User: The target is an SRPBCC family protein.

Target sequence: MRDFRRGIASIGASGPCPPEKAWERYADPQLWSTWSPQIRRVETNTERLRVGTTGTVHGPVGVRVDFEVTAFDEETMRWAWSVRCGPIRMDLWHGINSRPTEQGCSTWLKARGAWPILAAYLPIARIALHRLVH

Starting binder: MTVYIYYDEDGNIVMEIQAGGKPFVITIELDEDDDEEEVEEVVKEILFPFIFFFLLLELEEEQ

A model of the two together, with the target as the first chain:
Amino acid sequence: MRDFRRGIASIGASGPCPPEKAWERYADPQLWSTWSPQIRRVETNTERLRVGTTGTVHGPVGVRVDFEVTAFDEETMRWAWSVRCGPIRMDLWHGINSRPTEQGCSTWLKARGAWPILAAYLPIARIALHRLVH
Amino acid sequence: MTVYIYYDEDGNIVMEIQAGGKPFVITIELDEDDDEEEVEEVVKEILFPFIFFFLLLELEEEQ
């Protein structure tokens, strides 16, 4: 079964944004369109993310991605979610490192899914991470 | 534009793309279910699309 090529890839970004402010950009879905270039709007069943939050991300060209938050930890500034677009699925993990040796913070994203999907998603996500921490 | 591809200490594939000043680093972890023989094949199949896609993305970001 070699047609199903899956993997895990990670990216990160650092910037001057305070860690608490960057965390709010993750935690508040209404803010996602302000830093993620492929998100037009988000519908959720909660105003702030928590474990079990579900929703839909609306992207360009009518793209719709359904999701469920699988982990959300305010104290450690880490969260995870699963996304689905038709038969396509990804698992995503995020974190903010709040131990700056200098001003600002860093953030990371780990994604698990089929390699063609990761190849299409991660470059755009890297742009989003940059904006999240700036 | 310079692209560096190498293994880190944990055996992950690291792709480091330097364009315009800031490095763009991607760490690629193979699935734990892959056996040793499949790892080499997966690495080859992954690298072409990643390199090609990042080159295309750089063209779009140029604005």

Model: All structures and binding effects described here are computed predictions, not measurements.

User: What happens with tyrosine in place of both Thr27 and Glu29, on the binder's third strand?

Model: The starting design has no reliable pose, so neither residue has known contacts. The mutant ranks lower and is just as uncertainly placed, leaving no structural explanation.

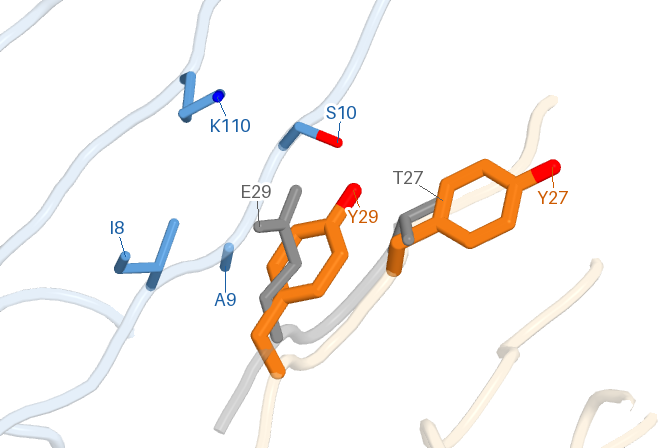
Tyrosines at binder positions 27 and 29 near target Ile8, Ser10 and Lys110, with old side chains gray, new ones orange and target residues blue. Each close-up shows one of several predicted models, with close polar atoms joined by dashes; the discussion ignores those that don't recur across predictions.

User: And tyrosine in place of Phe24, with serine in place of Thr27?

Model: Neither strand residue has a dependable partner to begin with. Predicted affinity is lower, and no trustworthy pose emerges to show why.

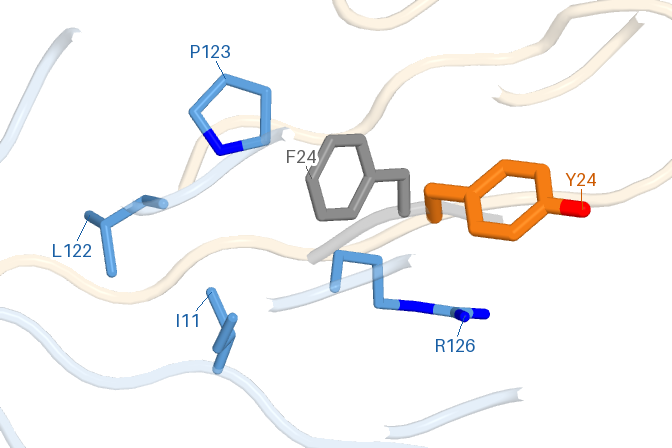
Tyrosine replacing binder Phe24, with target Ile11, Leu122, Pro123 and Arg126.

User: What about proline in place of Glu29 and arginine in place of Glu41, in the helix?

Model: Their original contacts are likewise unknown. This mutant ranks below the start, its placement still unresolved. Proline generally suits strands poorly, but that is only a guess at the cause.

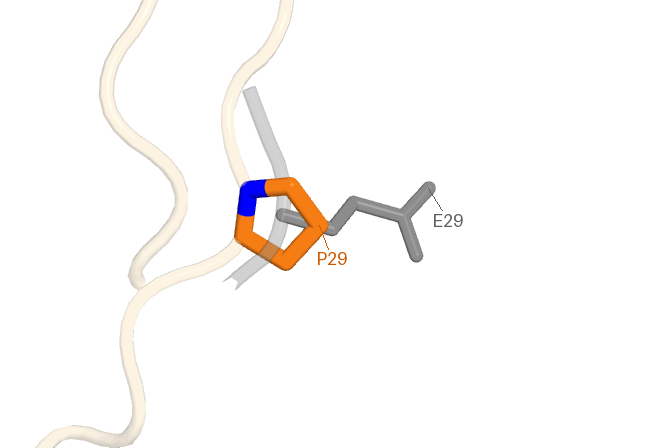
Proline replacing binder Glu29, with the old binder overlaid on the new pose and no target residue near enough to draw.

User: Suppose we put glutamate in place of Lys22 and valine in place of Phe53?

Model: These loop and helix residues have no established contacts. The pair is predicted to strengthen binding, and becomes the best design so far. A credible pose appears: Glu22 rests against target Ala13 and Ser14, hydrogen-bonds to the Ser14 backbone and forms a salt bridge with Arg126. Val53 meets target Pro123 and Ile127. Reversing the charge near an arginine plausibly helps, though valine may contribute too.

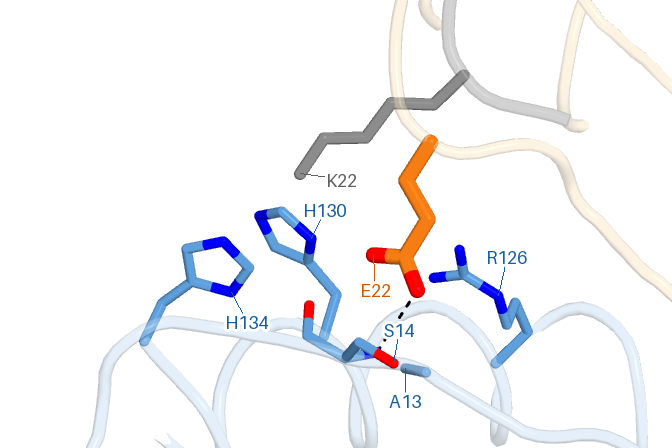
Glutamate replacing binder Lys22, with target Ala13, Ser14, Arg126 and His130.

User: From there, how does lysine in place of Glu22 do, with methionine in place of Glu29?

Model: Glu22 has the contacts just described. Glu29 lies against target Ile8, pairs with its backbone and forms a salt bridge with Lys110. The mutant ranks lower, and the pose becomes uncertain again. Removing both acidic partners of the target's positive charges is a likely cause.

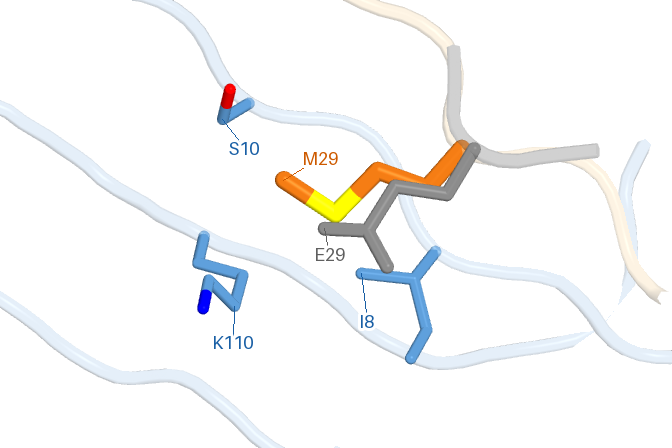
Methionine replacing binder Glu29, with target Ile8, Ser10 and Lys110.

User: How about leucine in place of Ile28 and valine in place of Ile46?

Model: Both touch target Trp115, Ile28 from the strand and Ile46 from the helix, where it also reaches Leu118 and Ala119. Predicted affinity rises, so both mutations carry forward. Leu28 stays on Trp115 and binder Leu30 joins it, while Val46 keeps only Trp115. A better fit around the tryptophan may outweigh the shorter reach.

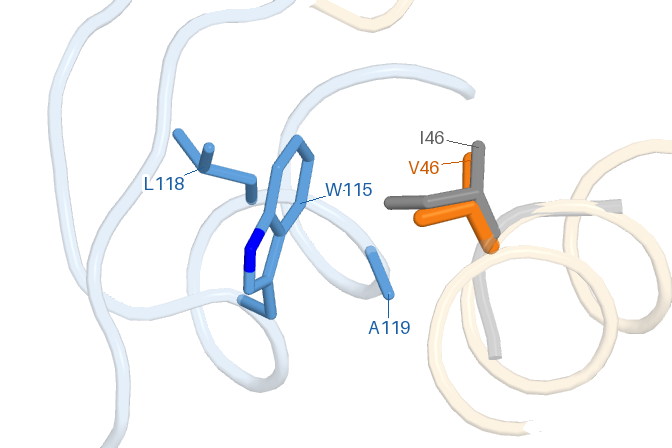
Valine replacing binder Ile46, with target Trp115, Leu118 and Ala119.

User: What of asparagine in place of Glu22 and arginine in place of Pro23?

Model: Glu22 holds target Ser14 and Arg126, and its loop neighbor Pro23 grazes Arg126. Predicted affinity is far lower. Neither new residue finds a lasting partner, the binder shifts, and its Glu29 and Glu45 lose target Lys110 and Pro116 respectively. Making this loop more positive probably disfavors its approach to Arg126.

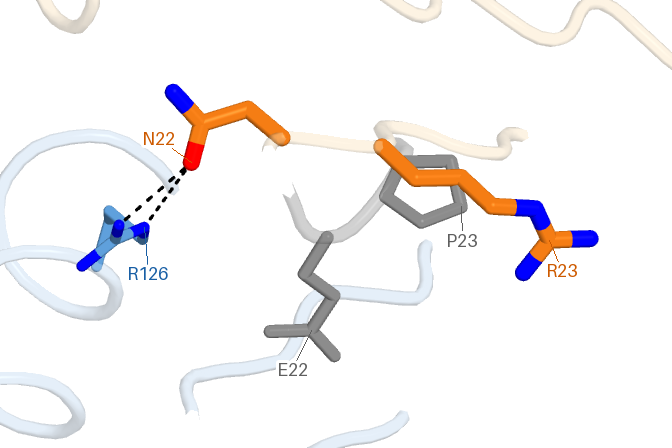
Asparagine and arginine at binder positions 22 and 23 with target Arg126, the old binder overlaid on the new pose.

User: And tyrosine in place of Phe24, with lysine in place of Glu45?

Model: Phe24 lies against target Arg126, and Glu45, in the helix, against Pro116. The mutant ranks lower. Tyr24 keeps Arg126, but Lys45 only brushes target Ala119, and binder Glu22 loses its hydrogen bond and salt bridge. Those losses may explain the drop.

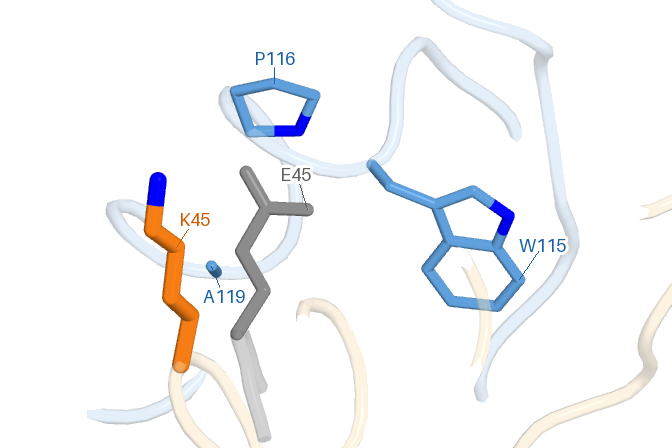
Lysine replacing binder Glu45, with target Trp115, Pro116 and Ala119.

User: What does tyrosine in place of Glu45 do, alongside isoleucine in place of Phe50?

Model: Glu45 touches target Pro116, while Phe50 reaches from the helix to Ile11, Leu122 and Pro123. Predicted affinity is about the same, and the mutations are not kept. Tyr45 meets target Phe4, and Ile50 gives up Ile11, which binder Phe24 picks up. Binder Asp34 and Glu38 lose their salt bridges to target Arg5, so gains and losses may cancel.

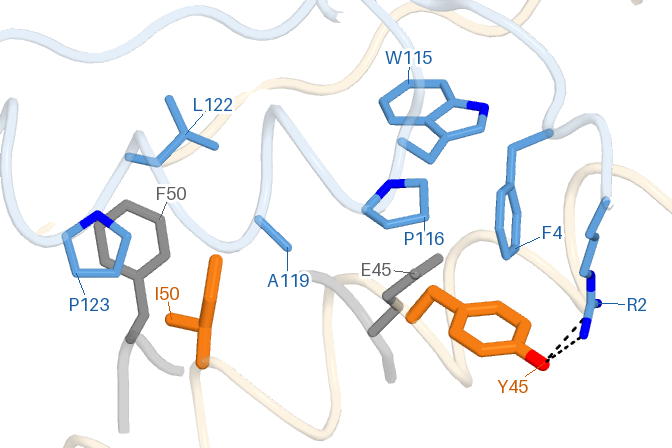
Tyrosine and isoleucine at binder positions 45 and 50, with target Phe4, Pro116, Leu122 and Pro123.

User: Take leucine in place of Val25 and methionine in place of Leu28.

Model: Val25 skims target Ser10, Ile11 and Gly12, and Leu28 sits on Trp115. These mutations are predicted to weaken binding greatly. Leu25 still skims Ser10 and Ile11, and Met28 keeps Trp115, but binder Glu22 lets go of Ser14 and Arg126. The longer side chains may unsettle the strand.

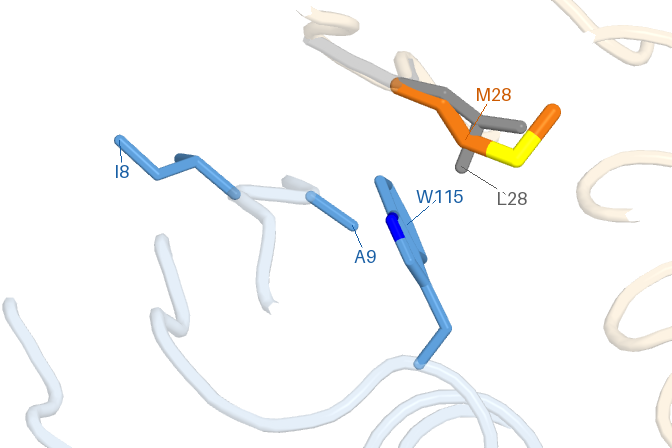
Methionine replacing binder Leu28, with target Ile8, Ala9 and Trp115.

User: What about threonine in place of Val42 and isoleucine in place of Val46?

Model: Both helix valines touch target Trp115. The mutant ranks far higher and is now the best design so far. Thr42 keeps Trp115 and hydrogen-bonds to target Arg5, although binder Glu38 loses its salt bridge there. The restored Ile46 regains Leu118 and Ala119. Threonine offers a hydroxyl in a valine-like shape and isoleucine covers more nonpolar surface, so both may help.

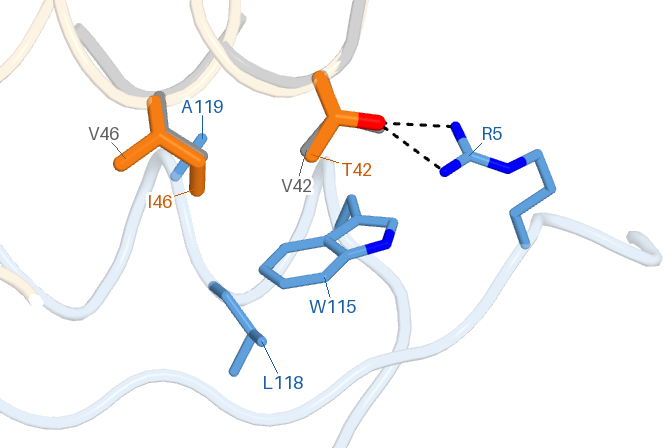
Threonine and isoleucine at binder positions 42 and 46, with target Arg5, Trp115, Leu118 and Ala119.

User: And asparagine in place of both Asp8 and Pro49?

Model: Asp8, on the first strand, has no regular target partner, and Pro49, in the helix, lightly touches target Ala119 and Pro123. The mutant ranks much lower. Asn8 remains unengaged, and Asn49 hydrogen-bonds to the Ala119 backbone. Binder Glu38 regains its salt bridge, but Glu45 loses target Trp115 and Ile46 loses Leu118. Removing the proline may change how the helix sits.

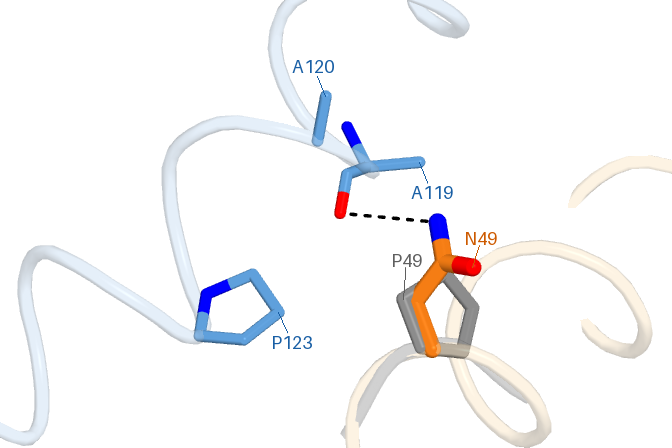
Asparagine replacing binder Pro49, with target Ala119, Ala120 and Pro123.

User: What if asparagine in place of Pro49 comes with phenylalanine in place of Leu30?

Model: Pro49 grazes the target's helix, and Leu30, in a loop, rests on Trp115. Predicted affinity falls. Phe30 keeps Trp115 and Asn49 again bonds to Ala119, but binder Glu22 and Glu29 lose their salt bridges, and Glu22 its hydrogen bond. The new bond apparently cannot compensate.

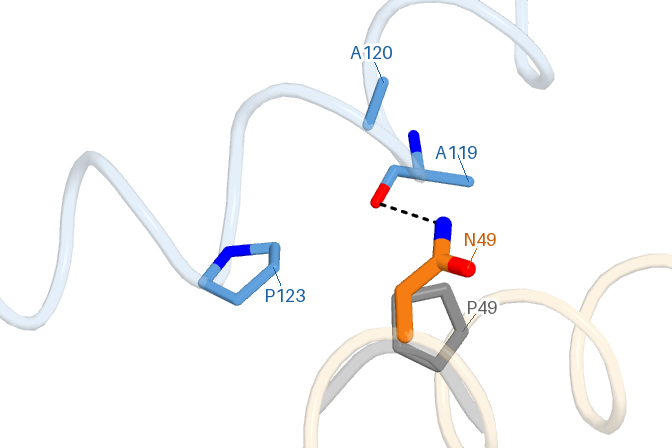
Asparagine at binder position 49, with target Ala119, Ala120 and Pro123.

User: How does tyrosine in place of Phe24 fare with isoleucine in place of Thr27?

Model: Phe24 touches target Arg126, and Thr27 pairs backbone to backbone with Ser10. The combination is predicted to weaken binding. Both contacts survive, and binder Phe50 now reaches Arg126, but Glu22 loses Ser14 and Arg126. That also happened with Tyr24 and Lys45, so the added hydroxyl could be disturbing this corner.

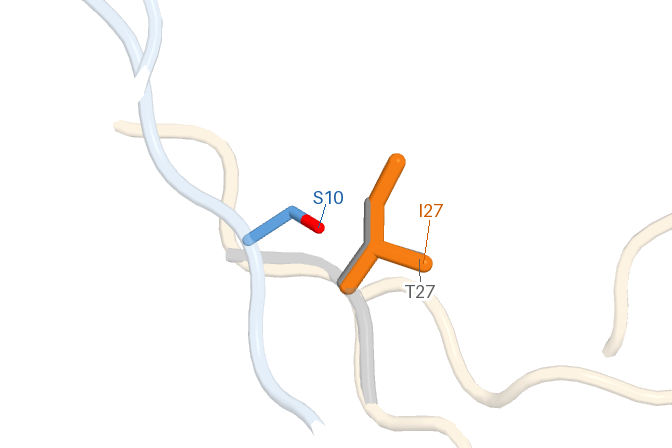
Isoleucine replacing binder Thr27, with target Ser10.

User: And isoleucine in place of Thr27 with asparagine in place of Pro49?

Model: Thr27 pairs with target Ser10, and Pro49 brushes Ala119 and Pro123. This mutant ranks far lower. The pairing holds and Asn49 bonds to Ala119, yet binder Glu22 loses its polar contacts and Glu45 leaves target Trp115. Every Asn49 mutant ranks lower, which casts suspicion on it, though it never appears alone.

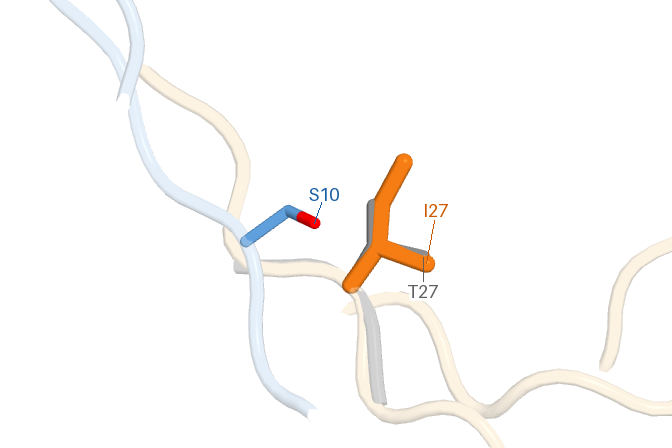
Isoleucine at binder position 27, beside target Ser10.

User: What about tyrosine in place of Phe24 and glutamate in place of Val25?

Model: Phe24 leans on target Arg126, and Val25 has only glancing contact with Ser10 through Gly12. Predicted affinity drops sharply. Tyr24 adds target Ile11, Glu25 gains no salt bridge, and binder Glu22 again loses its hold. Giving up valine, which favors strands, may add to the cost.

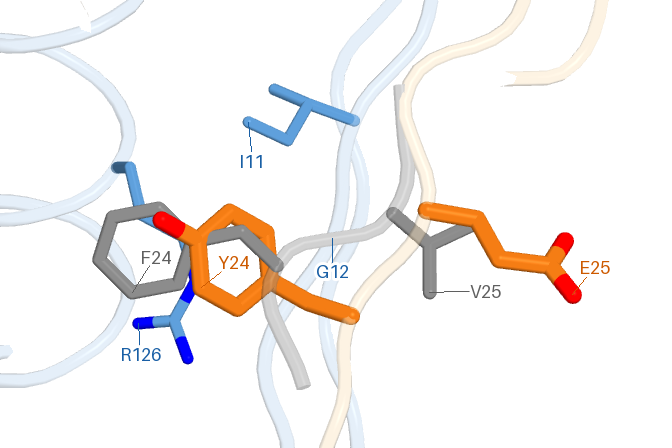
Tyrosine and glutamate at binder positions 24 and 25, with target Ile11, Gly12 and Arg126.

User: Suppose proline in place of Glu22 and isoleucine in place of Leu28?

Model: Glu22 links to target Ser14 and Arg126, and Leu28 touches Trp115. The pair is predicted to weaken binding substantially. Pro22, with neither charge nor backbone NH, makes no stable contact. Ile28 keeps Trp115, but binder Leu30 and Glu45 lose it. Both sites probably suffer.

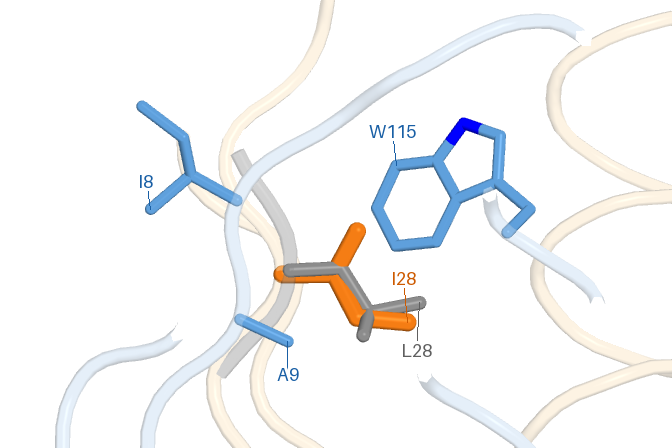
Isoleucine replacing binder Leu28, with target Ile8, Ala9 and Trp115.

User: And phenylalanine in place of both Leu28 and Thr42?

Model: Both touch target Trp115, and Thr42 also hydrogen-bonds to Arg5. The mutant ranks far lower. Both rings reach Trp115, but the hydrogen bond disappears and the pose moves. Binder Leu30 and Glu45 come off Trp115, while Phe50 picks up target Leu118 and Ala119. The rings likely overcrowd the site.

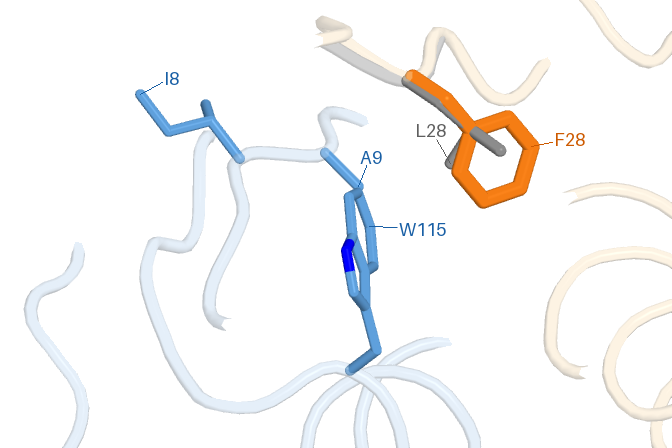
Phenylalanine replacing binder Leu28, with target Ile8, Ala9 and Trp115.

User: What happens with alanine in place of Asp34 and valine in place of Glu45?

Model: Asp34, in a loop, forms a salt bridge with target Arg5, and Glu45 lies along Trp115 and Pro116. Predicted affinity is much lower. Ala34 has no consistent partner, and Val45 only grazes Trp115, Pro116 and Ala119. Binder Thr42 also loses its bond to Arg5, and Glu22 its salt bridge, so lost polar anchoring is a likely reason.

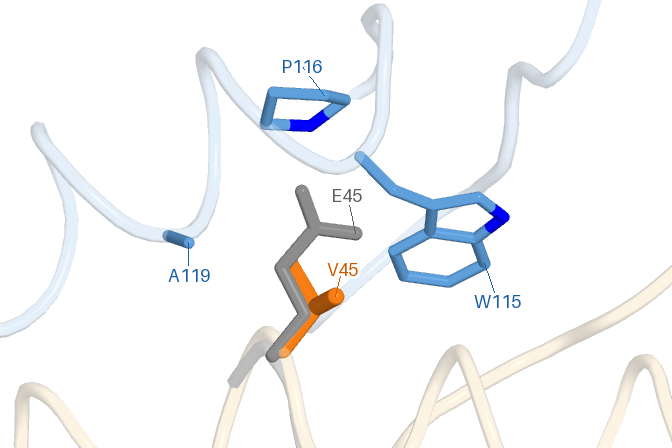
Valine replacing binder Glu45, with target Trp115, Pro116 and Ala119.

User: Which design is best overall?

Model: The one with glutamate in place of Lys22, leucine in place of Ile28, threonine in place of Val42 and valine in place of Phe53. It ranks far higher than the start, with a confidently predicted interface.

Final binder: MTVYIYYDEDGNIVMEIQAGGEPFVITLELDEDDDEEEVEETVKEILFPFIFVFLLLELEEEQ

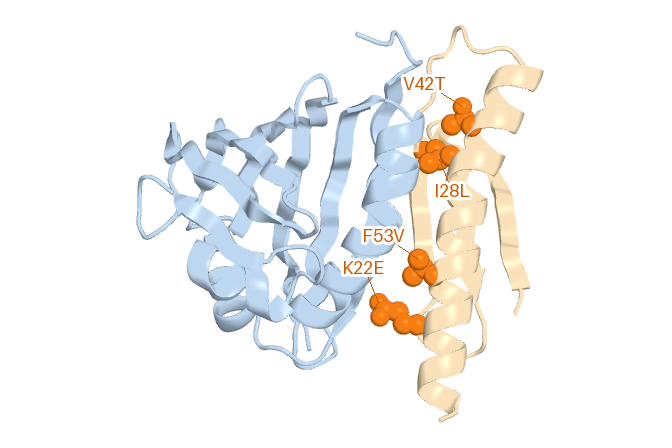
The final complex, with the target pale blue, the binder pale orange and side chains that differ from the start as orange spheres.

User: What does this target want from a binder?

Model: The predictions favor a strand that pairs with the target's, through the backbones of binder Thr27 and Glu29 against target Ser10 and Ile8. They favor mid-sized side chains around target Trp115, supplied by Leu28, Leu30, Thr42 and Ile46, with Glu45 alongside. The nonpolar contact continues with binder Ile26 and Phe50 on target Ile11, Phe50 on Leu122 and Pro123, and Val53 on Pro123 and Ile127.

The target's positive charges are best met by acidic or hydrogen-bonding partners: binder Glu22 for Arg126, which Phe24 also touches, Glu29 for Lys110, and Asp34 and Thr42 for Arg5.

Mutants rank lower when they remove binder Glu22, put methionine or aromatic rings at positions 28 or 30, replace Val25 or Thr27, or carry Tyr24 or Asn49. Since mutations always come in pairs, these individual preferences remain inferences.